Engineer: The target is a halobacterial output domain-containing protein, or possibly one domain of it: MSSVTAESNDCASISETARVPHGDDGLSPSLAVVEAIADLAGVEPADLSDEGVVLYEHVDPDALNALVSGRSDADVDVSLTVAGYDVRVGPESAVARRSRD

The starting antibody Fv is: VH: EVQLVESGGGLVQPGGSLRLSCVASGLTSRYFGESWVRQAPGKGLEWVSAIDVLFGRNYYSDSVKGRFTISRDSSMNTLYLQMDSLRVEDTAVYFCARQDLQSPNYRSDSVFTFQYWGQGTLVTVSS VL: QSVVTQPPSVSAAPGQKVTISCSGGSFVIGGSYVSWYQQLPGTAPKLLIYDDNKRASGIPDRFSGSKSGTSATLDITGLQTGDEADYYCGTYDRSRGTGVFGGGTKLTVL

Modelled complex:
């Protein structure tokens, strides 16, 4: 199972991850990424740059939003690493976890 | 209610420095952009600098790039503009402005929509 | 000179309509959202319109914005003497990566 719905019963994975929904009535995909990382880091989104997390240095937020939100019937998943966090952005949510190492 | 209060303006000689502050209160959004906009006496609005605290990008107009530095102290909810190598042309009322970026339609250019404004602080650069 | 052009002044009588234009190239008006601001004498600007055509909170529907190609407009209907102000359009210049304002339009209500 390789879909975004592969949130299994792996307790170790759940304890190290944050999932934030995005959509037409909520957050944009890029905002959901920032929220997911901020949740794991235990800081407010406005303080992420102080923690060395600068999303703009890793992806153009407008391009990410357009790619993920542009076709709702497409199976689009974007994976990227942001300053020690692995992020996967699917059609309905962003999921982040700390990178291993 | 959102309130923005600027301070730090004053009279300074050319080549001098000033630091402007803008303290924000009454905020409800976790995501925001903040800007400095200036207006020389009898002139129009000129955008000076912005910070996108959401994605960590700082912006500067060509007229101030290399001389001004925008920064923010999250613990004090305060926006700063460090102004160095001041020129007579920098004489203006400096406004801070803020945009709530919490929207499903967020774009990076949303930082340049100025939803809330302070009352301004006057900077006079004169020999 | 600003890369975004507005007429320097417009005037009309109370109750009438005015249209204020904001023109630029595809890197500014054509490629980015436009906002409109009112500045009453001696005060800070106030947001009227954002995202080309959406009214800010508390702005009456006699203020409206639109955009076609590389030109944006602010329409004000039912003019009141309290509408005498300077009006600015603002947008993002994609080619420079900077914010930009038009030069401003002084509205006189005669």
């Amino acid at each position: 199972m390789s879909s975004v719905t592969a949130e299994s019963n792996d307790c170790a994975s759940i304890s190290e991850t944050a999932r934030v929904p995005h959509g037409d009535d909520g957050l944009s995909p890029s905002l959901a990424v920032v929220e997911a990382i901020a949740d794991l880091a235990g800081v407010e989104p406005a303080d992420l740059s102080d923690e060395g997390v600068v999303l703009y240095e890793h992806v153009d937020p407008d391009a990410l939003n357009a790619l993920v939100s542009g076709r709702s019937d497409a199976d689009v998943d974007v994976s990227l690493t942001v300053a020690g966090y692995d992020v996967r952005v699917g059609p309905e949510s962003a999921v982040a976890r700390r990178s291993r190492d | 209610e959102v309130q923005l209060v600027e301070s730090g303006g004053g009279l300074v000689q050319p080549g001098g420095s000033l630091r402007l502050s803008c303290v924000a209160s009454g905020l409800t959004s976790r995501y925001f952009g903040e800007s400095w906009v200036r207006q020389a006496p009898g002139k129009g609005l000129e955008w000076v600098s912005a910070i996108d605290v959401l994605f960590g990008r700082n912006y500067y107009s060509d007229s101030v790039k290399g001389r001004f530095t925008i920064s923010r102290d999250s613990s004090m909810n305060t926006l700063y503009l460090q102004m160095d190598s001041l020129r007579v042309e920098d004489t203006a009322v400096y406004f801070c402005a803020r945009q709530d970026l919490q929207s499903p339609n967020y774009r990076s250019d949303s930082v340049f929509t100025f939803q809330y404004w302070g009352q301004g602080t006057l900077v006079t650069v004169s020999s | 000179q600003s890369v975004v052009t507005q007429p320097p002044s417009v005037s009309a009588a109370p109750g009438q309509k005015v249209t204020i234009s904001c023109s630029g190239g595809s890197f500014v008006i054509g490629g980015s959202y436009v906002s409109w601001y009112q500045q009453l004498p001696g005060t800070a600007p106030k947001l009227l319109i954002y995202d080309d055509n959406k009214r800010a909170s508390g702005i009456p529907d006699r203020f409206s914005g639109s955009k076609s190609g590389t030109s944006a407009t602010l329409d004000i209907t039912g003019l009141q003497t309290g509408d005498e102000a300077d009006y600015y359009c603002g947008t993002y210049d994609r080619s420079r990566g900077t914010g930009v304002f038009g030069g401003g339009t002084k509205l006189t209500v005669l």

How does it sit on the target?

Analyst: The prediction finds no reliable placement for it, so its residues have no contacts to assign. Every structure and binding outcome here is computed by a model, and none is measured. Numbering runs sequentially along each chain.

Engineer: What does heavy-chain Arg57Met do in CDR-H2?

Analyst: Predicted binding is reduced. The swap removes a positive charge, which may be unhelpful against such an acidic target, but the placement stays uncertain.

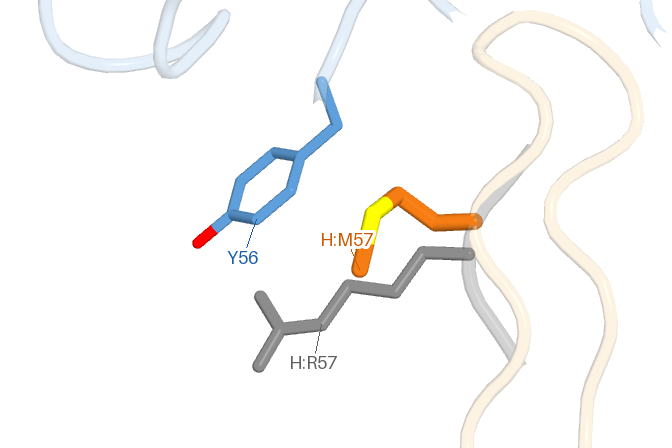
Heavy-chain Arg57Met near target Tyr56, with the old side chain gray, the new one orange and the target blue. Only one of the repeated predictions is pictured each time, with dashes for its possible hydrogen bonds; some don't hold up in repeat predictions, and the text doesn't count them.

Engineer: What about heavy-chain Tyr31Trp in CDR-H1, together with Pro104Gln in CDR-H3?

Analyst: That design ranks worse. It enlarges an aromatic ring and removes a rigid proline, but without a settled pose I cannot trace the loss to either.

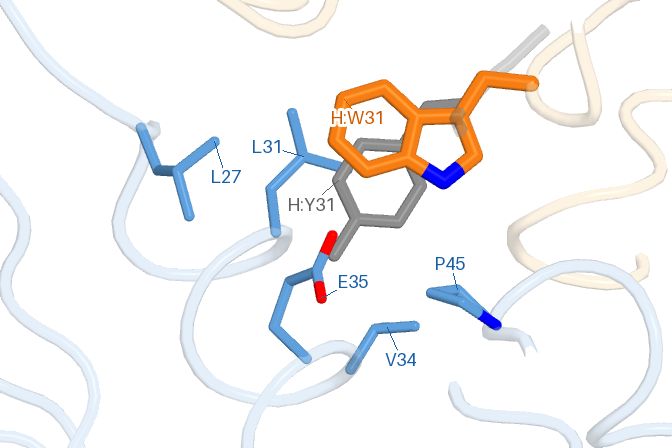
Heavy-chain Tyr31Trp with target Leu31, Val34, Glu35 and Pro45.

Engineer: And heavy-chain Tyr31Leu, paired with Ser108Val in CDR-H3?

Analyst: It comes out behind in the prediction. Both swaps trade a hydroxyl-bearing side chain for a purely hydrophobic one, though no dependable contacts show whether that matters.

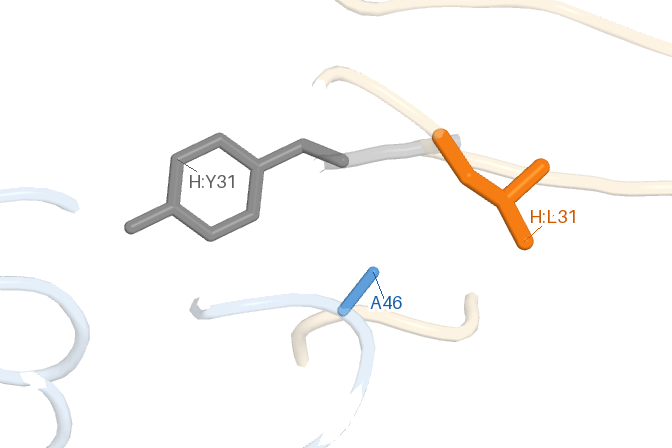
Heavy-chain Tyr31Leu near target Ala46, with the old binder overlaid on the new pose.

Engineer: How does heavy-chain Gln102Trp fare in CDR-H3?

Analyst: Predicted binding is essentially unchanged. The tryptophan rests against target Leu27, a reasonable hydrophobic pairing that brings no clear gain. The starting design remains the parent sequence.

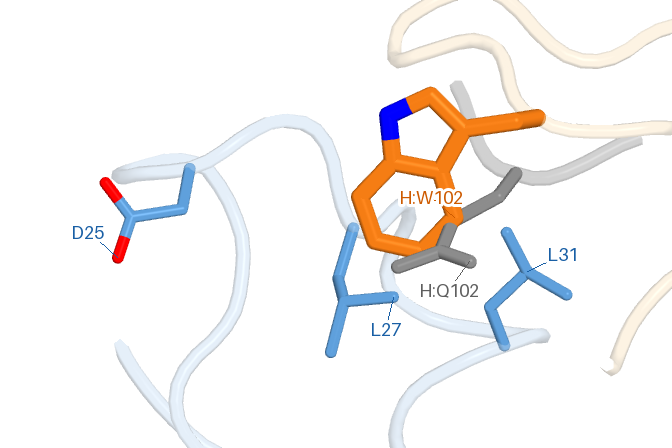
Heavy-chain Gln102Trp with target Asp25, Leu27 and Leu31.

Engineer: Suppose that loop takes heavy-chain Ser103Tyr, Pro104Phe and Tyr106Asn at once?

Analyst: Predicted affinity decreases. Moving the aromatic bulk earlier in the loop leaves the placement unresolved, and the swaps cannot be judged separately.

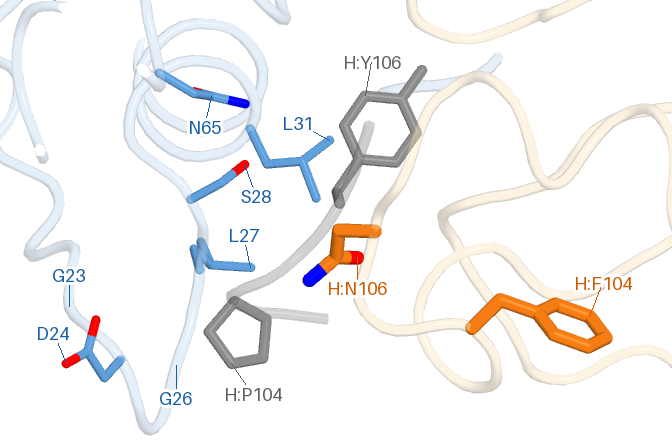
Heavy-chain Pro104Phe and Tyr106Asn with target Asp24, Leu27, Ser28, Leu31 and Asn65.

Engineer: Back in CDR-H2, what about heavy-chain Phe55Val with Arg57Trp?

Analyst: This design ranks worse, with no trustworthy pose. It again gives up the charge at 57, but it also shrinks the side chain at 55, so either could be responsible.

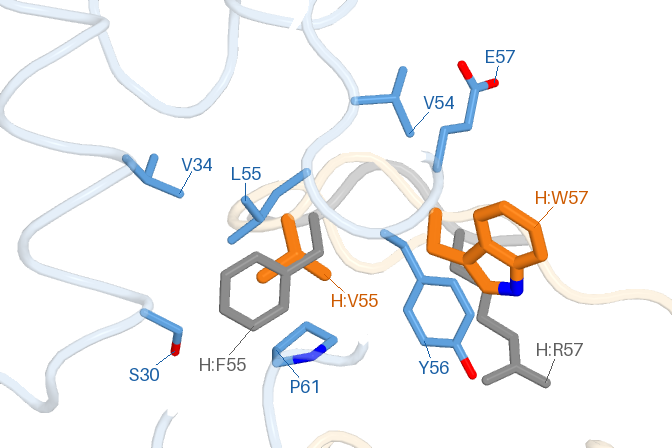
Heavy-chain Phe55Val and Arg57Trp with target Val34, Leu55, Tyr56 and Pro61.

Engineer: What happens with heavy-chain Arg30Gly, Val53Leu and Pro104Ala, one in each CDR?

Analyst: Predicted binding is reduced. Another positive charge goes and two loops may loosen, but there is no firm interface to explain the result.

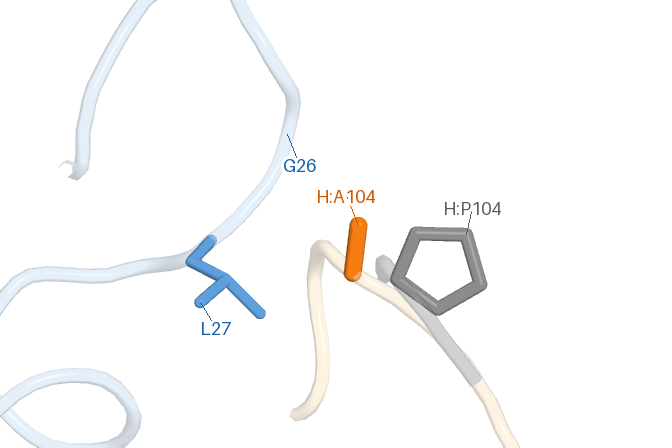
Heavy-chain Pro104Ala near target Gly26 and Leu27, with the old binder overlaid on the new pose.

Engineer: And heavy-chain Pro104Glu on its own?

Analyst: It comes out ahead in the prediction and becomes the parent sequence. The antibody now has a defined placement, with the glutamate just brushing target Asp24, Gly26 and Ser28. Such faint contacts, one with a like charge, do not explain the gain. A change in loop shape is possible, though the other replacements of this proline, all made alongside further swaps, rank worse.

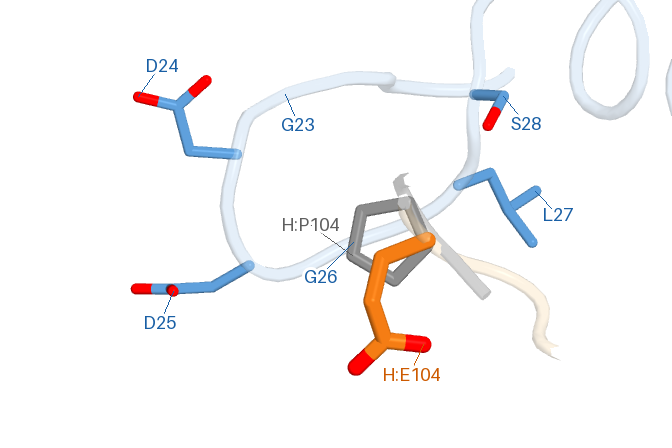
Heavy-chain Pro104Glu with target Asp24, Asp25, Gly26 and Ser28.

Engineer: What about heavy-chain Leu54Ile with Phe55Leu, and what do the old residues touch?

Analyst: In CDR-H2, Leu54 lies against target Pro45. Heavy-chain Phe55 nestles among target Ser30, Leu31, Val34, Leu55 and Pro61, and forms a backbone-to-backbone hydrogen bond with target Tyr56.

With both swaps, predicted binding is improved, and both carry forward. The isoleucine reaches target Val34 and Ala46 as well as Pro45. The new leucine keeps only target Leu55, Pro61 and the backbone bond. Wider hydrophobic contact at 54 may offset the smaller footprint at 55, but neither swap is isolated.

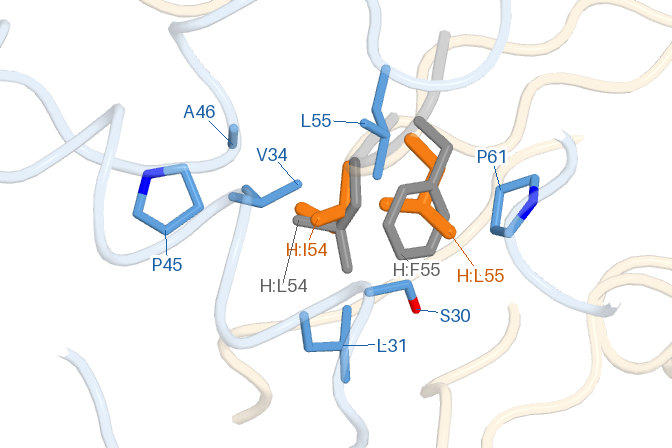
Heavy-chain Leu54Ile and Phe55Leu with target Val34, Pro45, Ala46, Leu55 and Pro61.

Engineer: What about heavy-chain Arg57Lys?

Analyst: The arginine lies along target Tyr56 and hydrogen-bonds to it. With lysine, predicted affinity stays about level, so the parent sequence keeps arginine. Lysine still leans on the tyrosine without the hydrogen bond, which suggests that bond is dispensable when a long, positive side chain remains.

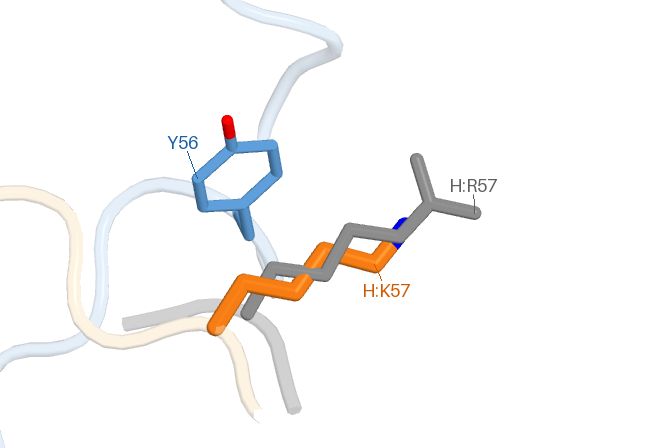
Heavy-chain Arg57Lys beside target Tyr56.

Engineer: And heavy-chain Arg57Tyr, replacing that same partner of target Tyr56?

Analyst: The design ranks worse. Like lysine, tyrosine keeps the packing and loses the hydrogen bond, but it is also neutral. Taken with the methionine result, that points to positive charge as the useful feature.

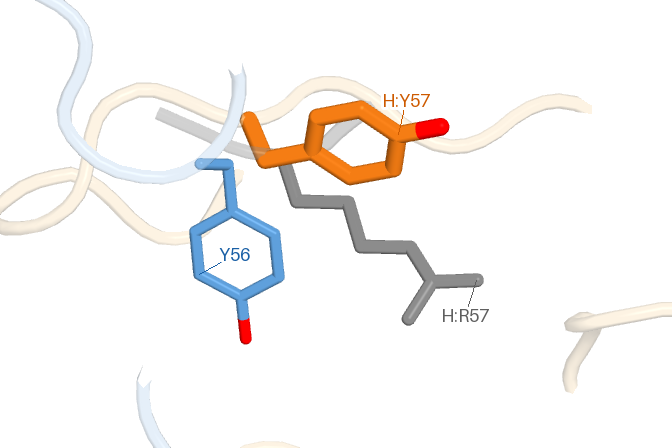
Heavy-chain Arg57Tyr beside target Tyr56.

Engineer: What does heavy-chain Gln102Pro do?

Analyst: The glutamine only grazes target Leu31. Predicted binding is about unchanged, and the swap is not kept. Proline grazes the same residue. Since tryptophan also makes little difference, this position probably contributes little to the interface.

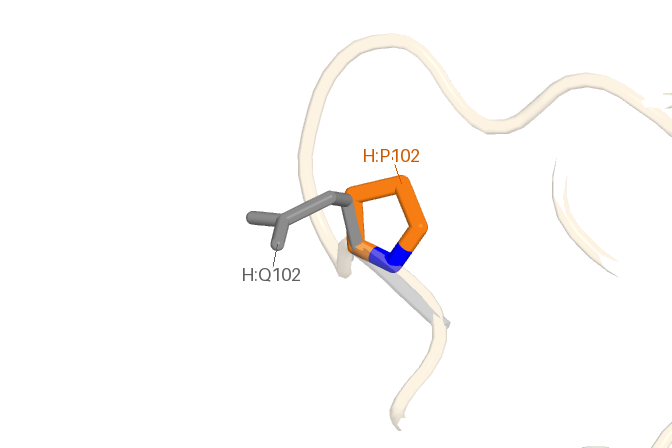
Heavy-chain Gln102Pro, with no target residue close enough to be drawn.

Engineer: How about heavy-chain Arg30Leu?

Analyst: This CDR-H1 arginine forms salt bridges with target Glu35 and Glu44 and rests against Pro45. With leucine, predicted affinity decreases sharply, and the model can no longer place the antibody reliably. A shorter, neutral side chain cannot pair with those carboxylates, so the salt bridges probably anchor the complex. The earlier loss with glycine here fits, although that design has other swaps.

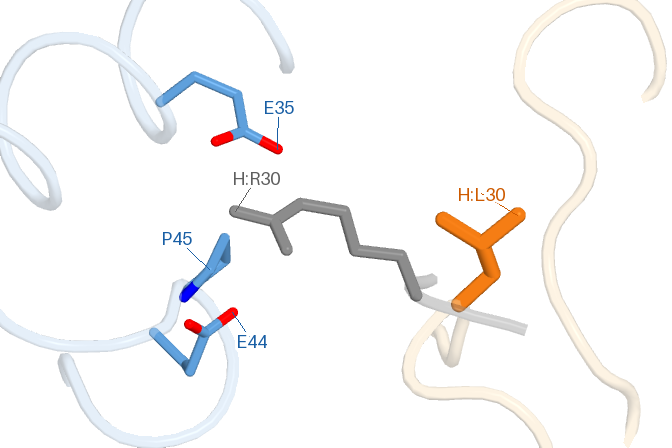
Heavy-chain Arg30Leu with target Glu35, Glu44 and Pro45, the variant overlaid on the earlier design's pose.

Engineer: What about heavy-chain Leu55Phe together with Glu104Gln?

Analyst: The leucine touches target Leu55 and Pro61 and has the backbone bond to Tyr56. The glutamate skims target Asp24, Asp25, Gly26 and Ser28.

Predicted binding is improved, making this the parent sequence. The restored phenylalanine regains target Ser30, Leu31 and Val34. The glutamine sits against target Asp25 and hydrogen-bonds to its backbone, while heavy-chain Tyr106 loses a backbone hydrogen bond to target Ser28. Fuller hydrophobic packing and less repulsion near the aspartates could each contribute.

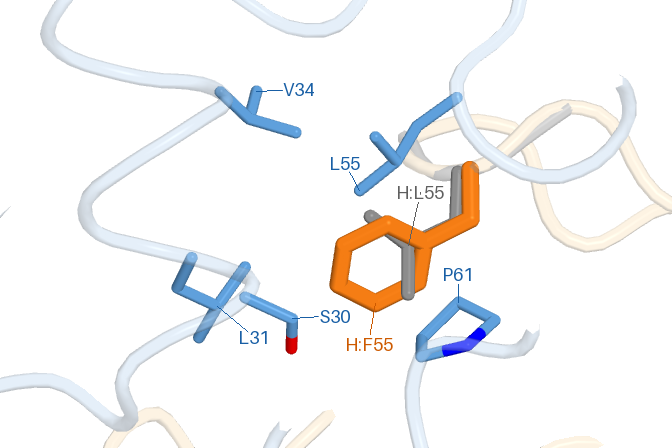
Heavy-chain Leu55Phe with target Ser30, Leu31, Val34, Leu55 and Pro61.

Engineer: And heavy-chain Ile54Val, Tyr106Trp and Thr113Val together?

Analyst: Ile54 contacts target Val34, Pro45 and Ala46. In CDR-H3, heavy-chain Tyr106 lightly touches target Ser28, Asp62 and Asn65, and heavy-chain Thr113 has no lasting contact.

The design comes out ahead in the prediction, and all three swaps carry forward. The valine at 54 keeps only target Val34, the tryptophan settles against target Leu31, and the valine at 113 still has no steady partner. Heavy-chain Tyr31 gains contact with target Pro45. Meanwhile, heavy-chain Phe55 lets go of target Leu31, and heavy-chain Ser74 and Gln104 lose their hydrogen bonds to the backbone of target Ala46 and Asp25, respectively. The hydrophobic surface seems to be shared out differently, perhaps with a better fit, but no single swap can take the credit.

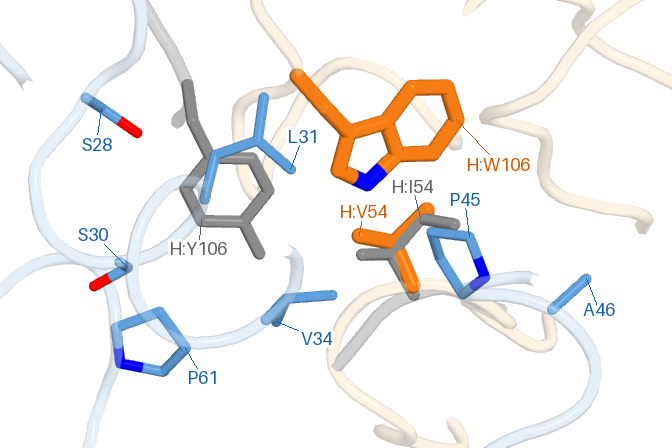
Heavy-chain Ile54Val and Tyr106Trp with target Leu31, Val34, Pro45 and Ala46.

Engineer: What about heavy-chain Arg57Ile with Asn105Val?

Analyst: The arginine still lies along target Tyr56 and hydrogen-bonds to it. In CDR-H3, the asparagine contacts target Leu27 and hydrogen-bonds to the backbone of Ser28.

This design ranks far worse and is dropped. Isoleucine keeps only the packing against target Tyr56, and valine makes just a glancing contact with target Ser28. Losing the charge at 57 fits the earlier pattern, and losing the asparagine's polar grip may add to the cost.

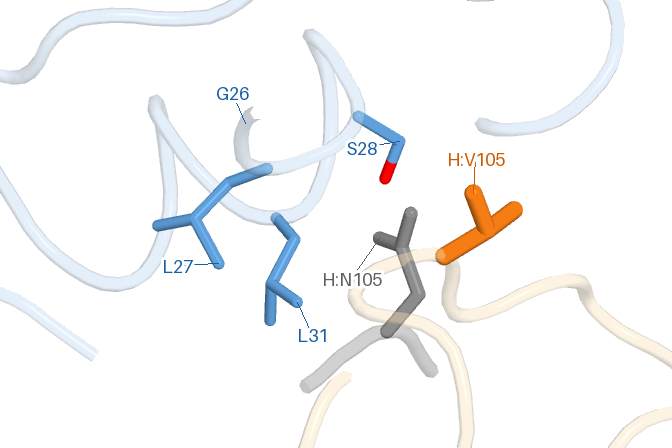
Heavy-chain Asn105Val with target Gly26, Leu27, Ser28 and Leu31.

Engineer: Which design is best overall?

Analyst: It is the one carrying heavy-chain Leu54Val, Pro104Gln, Tyr106Trp and Thr113Val relative to the start, with the light-chain sequence untouched. It ranks far better than the starting design, and its predicted interface is confident.

Its sequence is: VH: EVQLVESGGGLVQPGGSLRLSCVASGLTSRYFGESWVRQAPGKGLEWVSAIDVVFGRNYYSDSVKGRFTISRDSSMNTLYLQMDSLRVEDTAVYFCARQDLQSQNWRSDSVFVFQYWGQGTLVTVSS VL: QSVVTQPPSVSAAPGQKVTISCSGGSFVIGGSYVSWYQQLPGTAPKLLIYDDNKRASGIPDRFSGSKSGTSATLDITGLQTGDEADYYCGTYDRSRGTGVFGGGTKLTVL

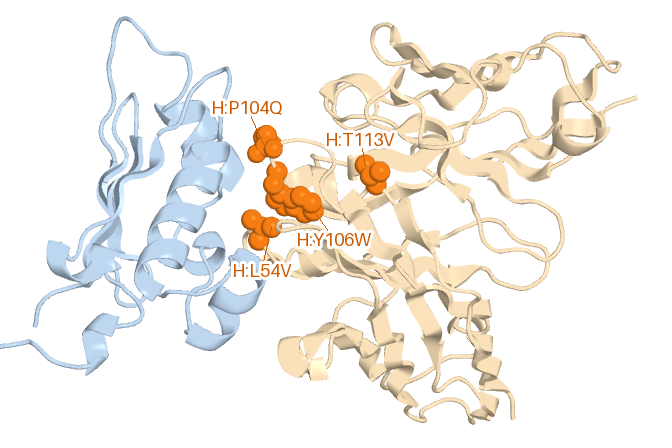
The final complex, with the target pale blue, the binder pale orange and side chains that differ from the start as orange spheres.

Engineer: So what does this target want from a binder?

Analyst: The predictions favor heavy-chain loops that cover a hydrophobic, largely helical patch and meet the acidic residues around it with positive or polar groups. The clearest case is heavy-chain Arg30, bridging target Glu35 and Glu44. Heavy-chain position 57 also favors a long, positive side chain, arginine or lysine, beside target Tyr56.

Over the patch, the favored arrangement has heavy-chain Phe55 against target Val34, Leu55 and Pro61, with its backbone bonded to Tyr56. A small aliphatic residue at heavy-chain 54 meets target Val34, and heavy-chain Trp106 covers target Leu31. Heavy-chain Tyr31 touches target Leu31 and Pro45 while hydrogen-bonding to Glu35. Support for these choices comes from combined swaps, so it is less direct.

Around the edge, heavy-chain Phe32 and Val53 meet target Ala46, while heavy-chain Asn105, Ser108 and framework Ser74 hydrogen-bond to the target's Ser28 backbone, Asp62 and Asp50, respectively. Heavy-chain 104 does better in the predictions with glutamate than proline, and glutamine suits the best design, whereas heavy-chain 102 appears tolerant.

What the predictions disfavor is replacing the charged side chains at heavy-chain 30 and 57 with neutral ones and, less certainly, trading the hydrogen-bonding groups at heavy-chain 31, 105 and 108 for purely hydrophobic side chains.